Designing an antibody Fv against the RNA polymerase beta' subunit

The target was the beta' subunit of DNA-directed RNA polymerase from Gammaproteobacteria, possibly a single domain of it.

Target sequence: MASAIDHIDNNYLAGIEFEHDYTEETRGLREILNVMDELVDKVWYNRHQNLIYSINEGEIEIVPKGTERYGNHVIHKDILDSAIKSAERVEKRYEDVGPWSDFEWGMINGKLSALRWVLGDEWDMLDT

Starting Fv, numbered sequentially along each chain: VH: QVQLVQSGAEVKKPGASVKVSCKASGYTFTDNNIHWVRQAPGQGLEWMGEIKPKTGKTNYNEKFKSRVTMTRDTSTSTVYMELSSLRSEDTAVYYCARHRRFPTLDLWGQGTTVTVSS VL: DIQMTQSPSSLSASVGDRVTITCRASQGITSYLAWYQQKPGKAPKLLIYSAKNLDTGVPSRFSGSGSGTDFTFTISSLQPEDIATYYCQQYLLLPLTFGQGTKLEIK

This is the structural model for those sequences.
């Protein structure tokens, strides 16, 4: 008996332990990515609302396509038009598109951060 | 209690200027942008521009940009709109209105009638 | 500039009727749309923002819907105090622009 255990392949034993000791399965990658897509869309949508706010306040200037001015104070018309179309798609996909309270916003970001960590990203995003 | 109170009616001749005041009370004056919207007799609403009371920064409708000036006095919580080179088609009721984060106008003054006649 | 076209320009209805007003934008405005009520001799009053959200204190018989270019304002059961002119307004981009208005009368 002891000699039979000594000759068993470690990969085989690991497989047996997983099946006998841990019967619960995690959700599949596709399901995780689908949930993350919603969270990513909501984060993007909130940033889009901030962009529109900044344009309305005159903090960001709309410039024609091809204008050679760049930076955080300008947006090119073609990029803005594309963003508006994308925002409309997000509004059609989800019932809850905000505005979110600080608590709700923290929950959205917390869920997204946790799922990104599961998929290999850094746990703490504070240094990015 | 929260209100915008405007100056009284004005009668002007073509070519003159008019300056309308809008006094805020019941809230922190510097927190919200003030817009000016006019309405000709029997007509719809027309946006003229806005002023940010905290900084004095303005955004004008291009239609009025050459003739309109908006200013504020933070010590009296008052915004002013001056329209120069008046024409008969400038006859209207002029409203001031407040927005919060986005330009949805949640508080309006009572309106100031400006009549431009020869 | 974004043009806002309201329909109809006027209508008459009886107390208790369902009333529908439409507003069309000349380009997509997402849900950056507000509805105002203006009673005779008074300043406009905000009813709805973000196309569908009732402002504080607005009765639940008022509602709004739509996104993109086509928007609808509804009074589910018309009351006598609802006689007014109603305006839509886009606030996606400056200049702010209003619909031409819809005058609502009670039969």

All structures and outcomes here were predicted by computation, and none rests on a binding measurement.

The first variant combined VH Glu50His with VL Ser31Leu and Leu92Ser, and it came out far behind the starting baseline in the prediction. No reliable binding pose emerged. In the baseline, VL Ser31 hydrogen-bonded to target Glu91 through both backbone and side chain, while VL Leu92 rested against target Ile52 and Ile84. Losing a hydroxyl and a hydrophobic anchor may have outweighed any relief from removing VH Glu50, a negative charge near target Glu57.

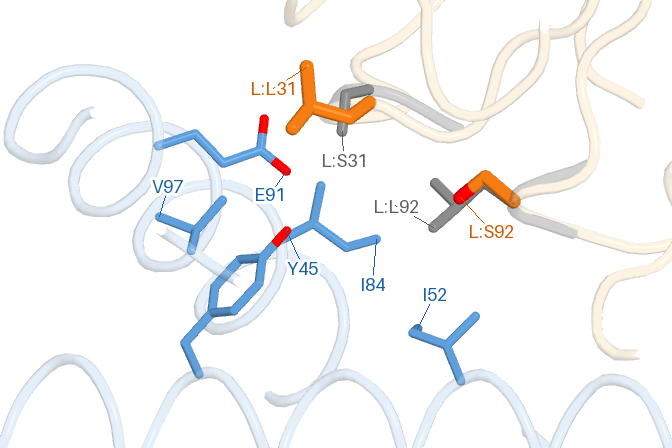
VL Ser31Leu and Leu92Ser are laid onto the earlier pose near target Glu91, Ile52 and Ile84, with old side chains gray, new ones orange and target residues blue. Only one of the repeated predictions is pictured each time, with dashes for its possible hydrogen bonds; some don't hold up in repeat predictions, and the text doesn't count them.

VH Thr55Asp finished about level with the baseline and was not kept. Neither threonine nor aspartate made steady contact with the target from this CDR-H2 position, which probably explains the indifference. Nearby, VH Lys52 traded a salt bridge with target Glu59 for additional contact with target Glu57.

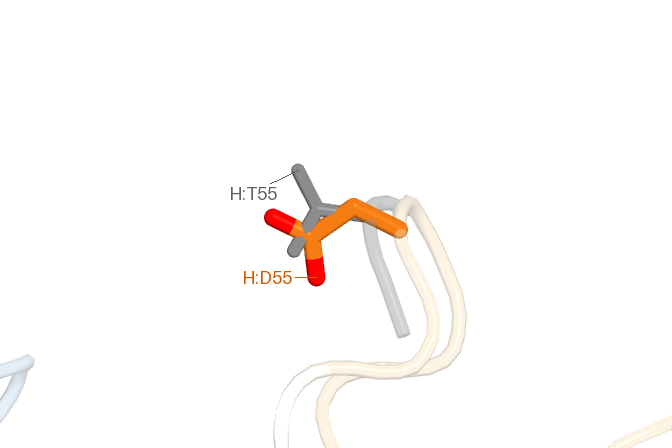
VH Thr55Asp is shown, with no target residue close enough to draw.

With VL Ser31Glu, the prediction fell far behind, and no dependable pose was found. The edit replaced a small hydrogen-bond donor in CDR-L1 with a longer, negatively charged side chain facing target Glu91. Repulsion between the two carboxylates was the likely cause.

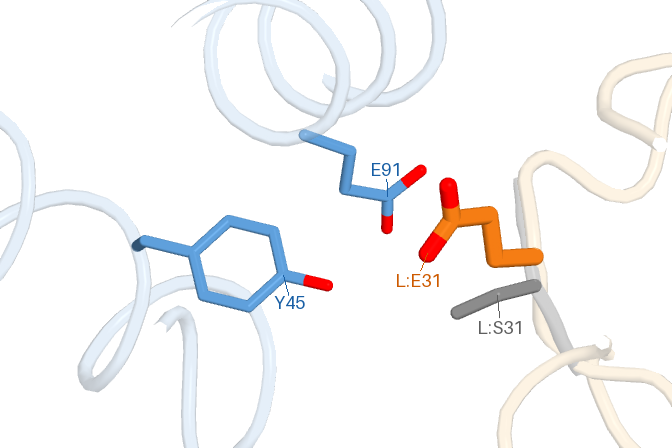
VL Ser31Glu is shown with target Tyr45 and Glu91.

A variant carrying VH Lys54Glu with VL Asn53Lys and Leu96Thr came out ahead and became the baseline. None of these positions held a steady target contact before or after, but the pose shifted. VH Lys57 gained a salt bridge with target Glu57, VL Thr30 reached target Ile84, and the VL Leu92 backbone hydrogen-bonded to target Asn56. In exchange, VH Asn33, Lys52 and Lys57 lost their links to target Glu57, Glu59 and Gly58, respectively. The benefit seemed indirect and could not be assigned to one edit.

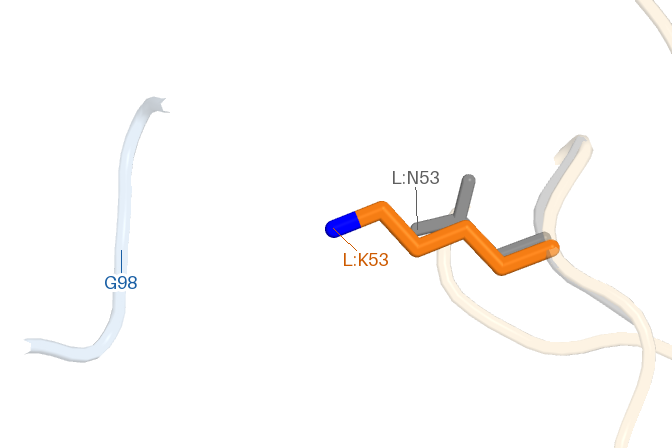
VL Asn53Lys is shown near target Gly98, with the old binder laid onto the new pose.

VH Lys57Pro, VL Ser31Thr and VL Leu94Arg together landed far behind in the prediction. The new VL residues preserved the existing contacts, Thr31 with target Glu91 and Arg94 with target Asn56. Proline, however, gave up both the salt bridge and the hydrogen bond that VH Lys57 had made to target Glu57. That loss, perhaps with a distorted CDR-H2 backbone, was the most plausible explanation, although it was not tested alone.

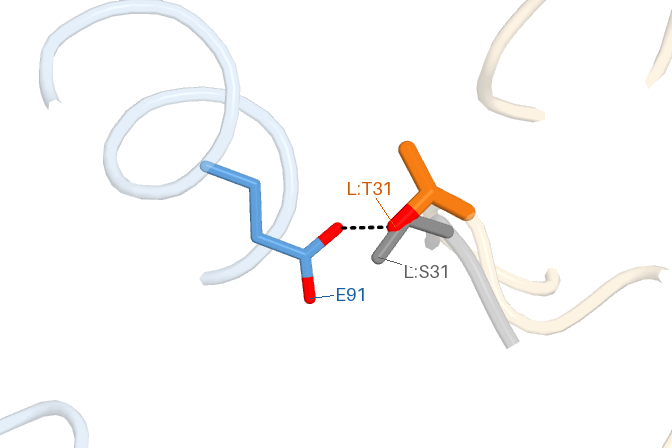
VL Ser31Thr is shown beside target Glu91.

The single edit VL Tyr32Lys moved ahead of the baseline and was carried forward. The tyrosine had lain against target Gln49 and hydrogen-bonded to it. Lysine bonded to target Tyr45 instead, and VH Asn59 gained a hydrogen bond to target Glu57. A flexible, positive side chain probably suited this spot because the acidic target Glu91 lay close by, though no salt bridge was seen in this model.

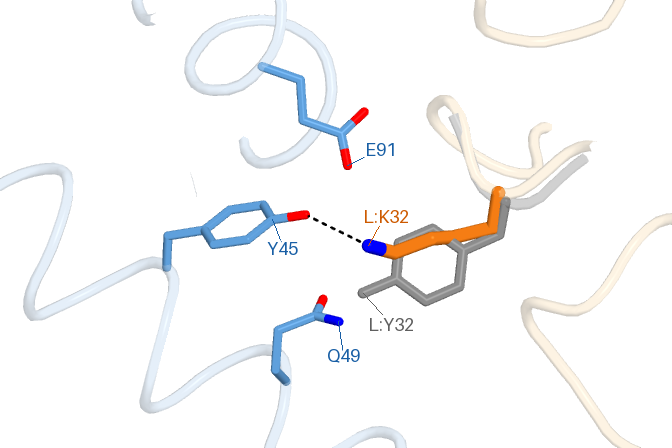
VL Tyr32Lys is shown with target Tyr45, Gln49 and Glu91.

VL Leu93Arg left the design far behind. Leucine in this CDR-L3 position had packed against target Ile52, whereas arginine only grazed target Asn56 and Ile62. The pose moved, separating VL Leu92 from target Ile84 and breaking the hydrogen bond from VH Lys57 to the target Glu57 backbone. A charged group apparently could not replace leucine on this hydrophobic patch.

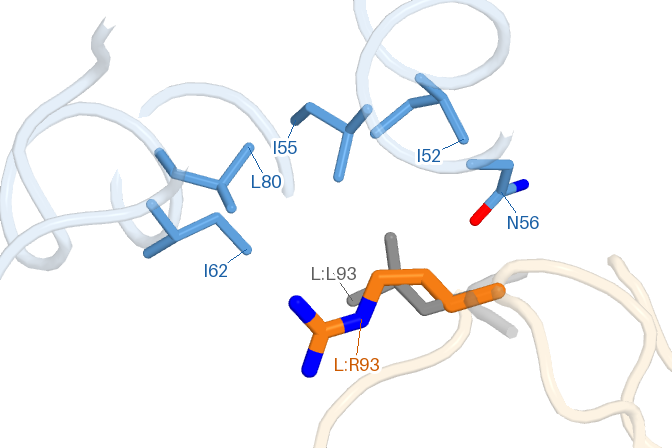
VL Leu93Arg is shown among target Ile52, Ile55, Asn56, Ile62 and Leu80.

For VL Thr30Arg, the predicted result was far behind the baseline. Threonine had fitted against target Ile84, Ala87 and Glu88. Arginine reached further, hydrogen-bonding to target Tyr45, His48 and Gln49 and forming a salt bridge with Glu91. Yet VL Ser31 lost its hydrogen bonds to that glutamate, and VH Phe102 came away from target Pro99. The long side chain seemed to win its contacts by displacing more valuable ones.

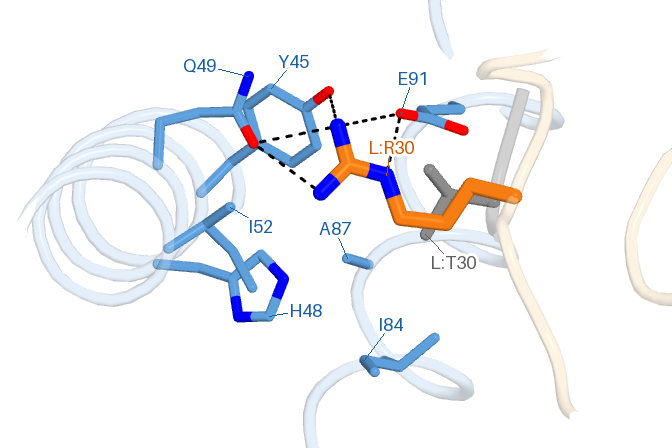
VL Thr30Arg is shown with target residues including Tyr45, His48, Gln49, Ile84 and Glu91.

VH Lys57Arg, joined by VL Leu92Phe and Leu94Lys, came out behind in the prediction. Each replacement retained its predecessor's contacts, and VL Lys94 added a salt bridge to target Glu57. Meanwhile VH Lys52 lost its salt bridge to that residue, and VH Asn59 switched from it to the target Asn56 backbone. The positive groups may have competed for one carboxylate, but the contacts did not settle the cause.

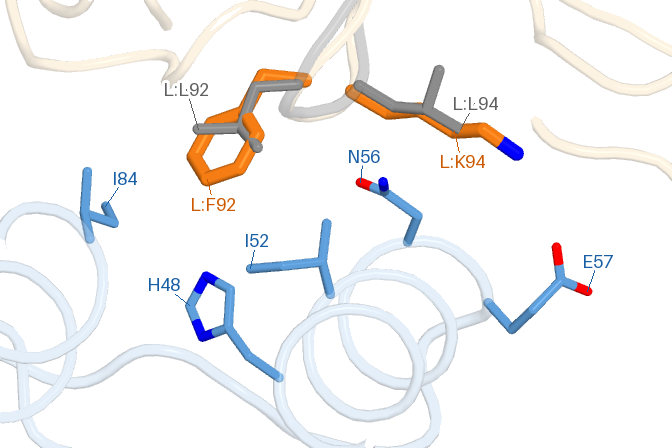
VL Leu92Phe and Leu94Lys are shown with target Ile52, Asn56, Glu57 and Ile84.

The combination of VH Asn59Ile, VL Ser31Gln and VL Leu92Arg trailed far behind, with no trustworthy pose. Isoleucine could not supply the hydrogen bond from VH Asn59 to target Glu57, glutamine lengthened the side chain facing target Glu91, and arginine brought charge to target Ile52 and Ile84. Any of these could have been responsible.

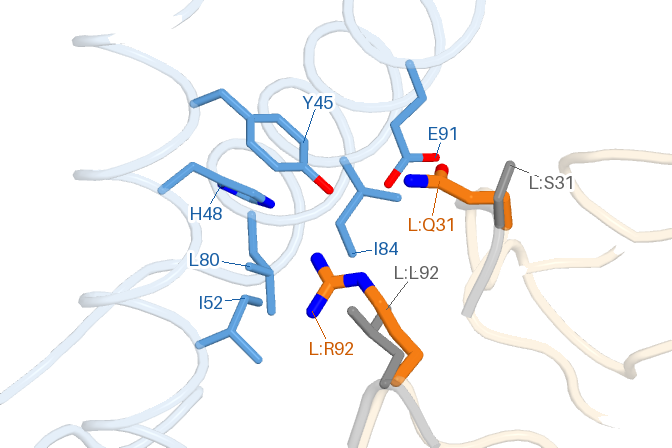
VL Leu92Arg and Ser31Gln are laid onto the earlier pose near target Ile52, Ile84 and Glu91.

VH Arg101Lys with VL Ser31Thr and Leu94Phe came out ahead in the prediction, giving a new baseline. In CDR-H3, Lys101 settled against target Pro99, which arginine had only brushed. VL Thr31 kept the hydrogen bonds to target Glu91 and added packing, while VL Phe94 held target Asn56 as leucine had. Target Glu91 also gained a hydrogen bond from VL Thr30 and a salt bridge with VL Lys32, and VL Ser67 met target Lys92. Several modest adjustments may have added up.

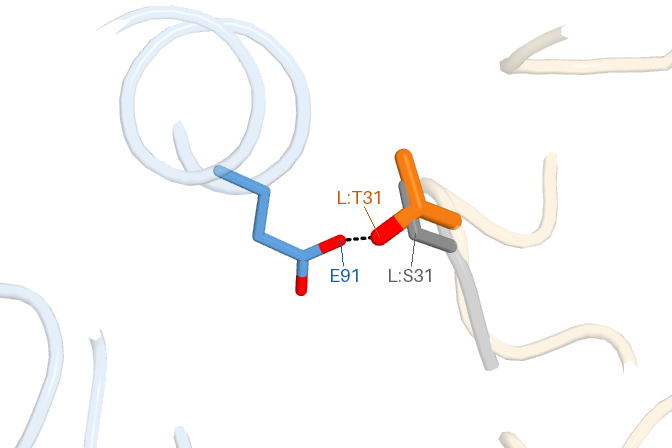
VL Ser31Thr is shown with target Glu91.

Reverting one of those edits, VL Thr31Ser, left the prediction essentially level, so threonine stayed. Serine preserved its hydrogen bonds to target Glu91 but lost the packing, and the new contacts of VL Thr30 and Ser67 disappeared. The hydroxyl thus seemed more important than the methyl group, and the preceding gain probably owed more to the other edits.

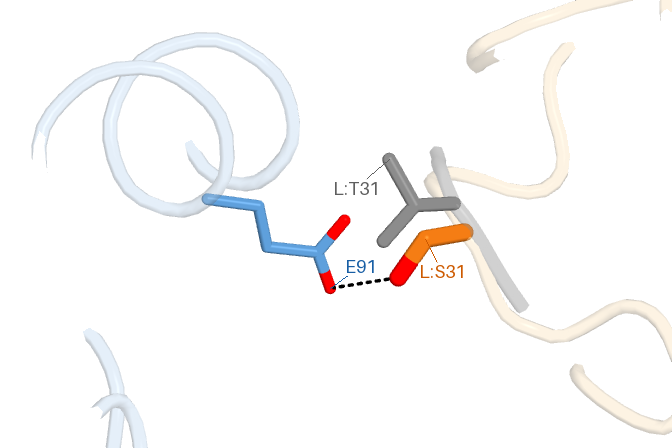
VL Thr31Ser is shown with target Glu91.

A variant with VH Lys52Glu, VH Phe102Met and VL Lys32Val dropped far behind and could not be placed confidently on the target. It removed the lysines that paired with target Glu57 and Glu91, set a negative charge beside Glu57, and took away the aromatic ring on target Pro99. Poorer charge pairing was a reasonable explanation, though the effects could not be separated.

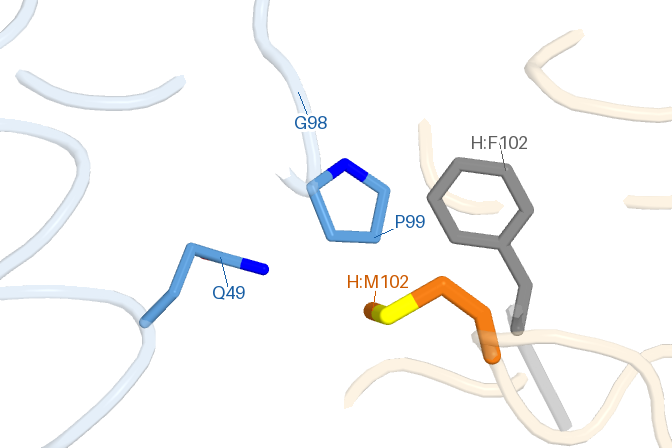
VH Phe102Met is laid onto the earlier pose near target Gln49, Gly98 and Pro99.

VL Thr31Gly, Lys32Val and Phe94Trp together came out behind the baseline. Glycine retained only the backbone hydrogen bond to target Glu91, and valine lost both the salt bridge to it and the hydrogen bond to target Tyr45. Tryptophan contacted target Asn56 as phenylalanine had, so the weakened polar network in CDR-L1 was the likelier cause.

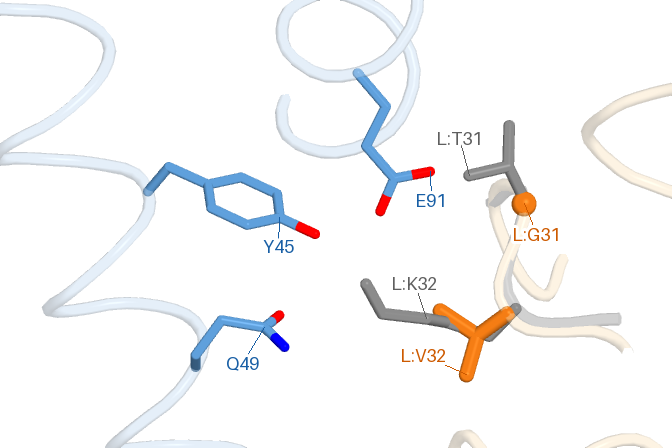
VL Thr31Gly and Lys32Val are shown with target Tyr45, Gln49 and Glu91.

The best design therefore carried VH Lys54Glu and Arg101Lys, and VL Ser31Thr, Tyr32Lys, Asn53Lys, Leu94Phe and Leu96Thr. It came out far ahead of the start in the prediction, with a confidently modelled interface.

Final Fv: VH: QVQLVQSGAEVKKPGASVKVSCKASGYTFTDNNIHWVRQAPGQGLEWMGEIKPETGKTNYNEKFKSRVTMTRDTSTSTVYMELSSLRSEDTAVYYCARHRKFPTLDLWGQGTTVTVSS VL: DIQMTQSPSSLSASVGDRVTITCRASQGITTKLAWYQQKPGKAPKLLIYSAKKLDTGVPSRFSGSGSGTDFTFTISSLQPEDIATYYCQQYLLFPTTFGQGTKLEIK

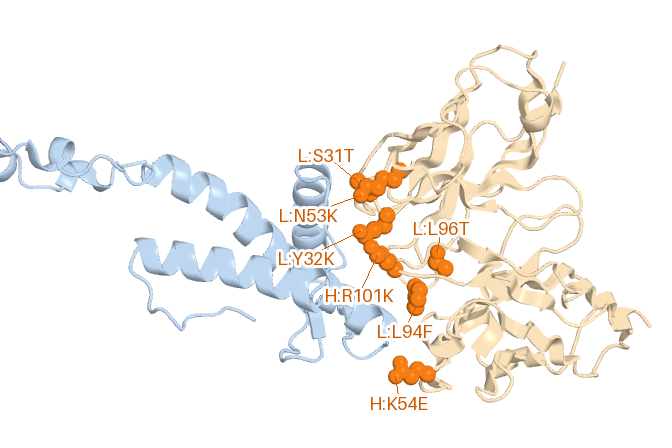
The final complex is shown with the target pale blue, the binder pale orange and the side chains that differ from the start as orange spheres.

For this target, the predictions favored polar and positive partners for two helical glutamates. Target Glu91 was best served by small hydroxyl-bearing residues at VL 30 and 31 and by lysine at VL 32, which also reached target Tyr45. Target Glu57 was held by VH Lys52, Lys57 and Asn59. Between these sites, target Ile52 and Ile84 suited the leucines at VL 92 and 93, while VH Lys101 and Phe102 covered target Pro99. Target Asn56 bonded to the CDR-L3 backbone, a contact that survived several side chains at VL 94.

The predictions argued against an acidic residue at VL 31 and against arginine at VL 30 or 93. Less certainly, because those edits came in groups, they discouraged removing the lysines around the two glutamates, crowding more positive groups onto target Glu57, or making VL 92 polar.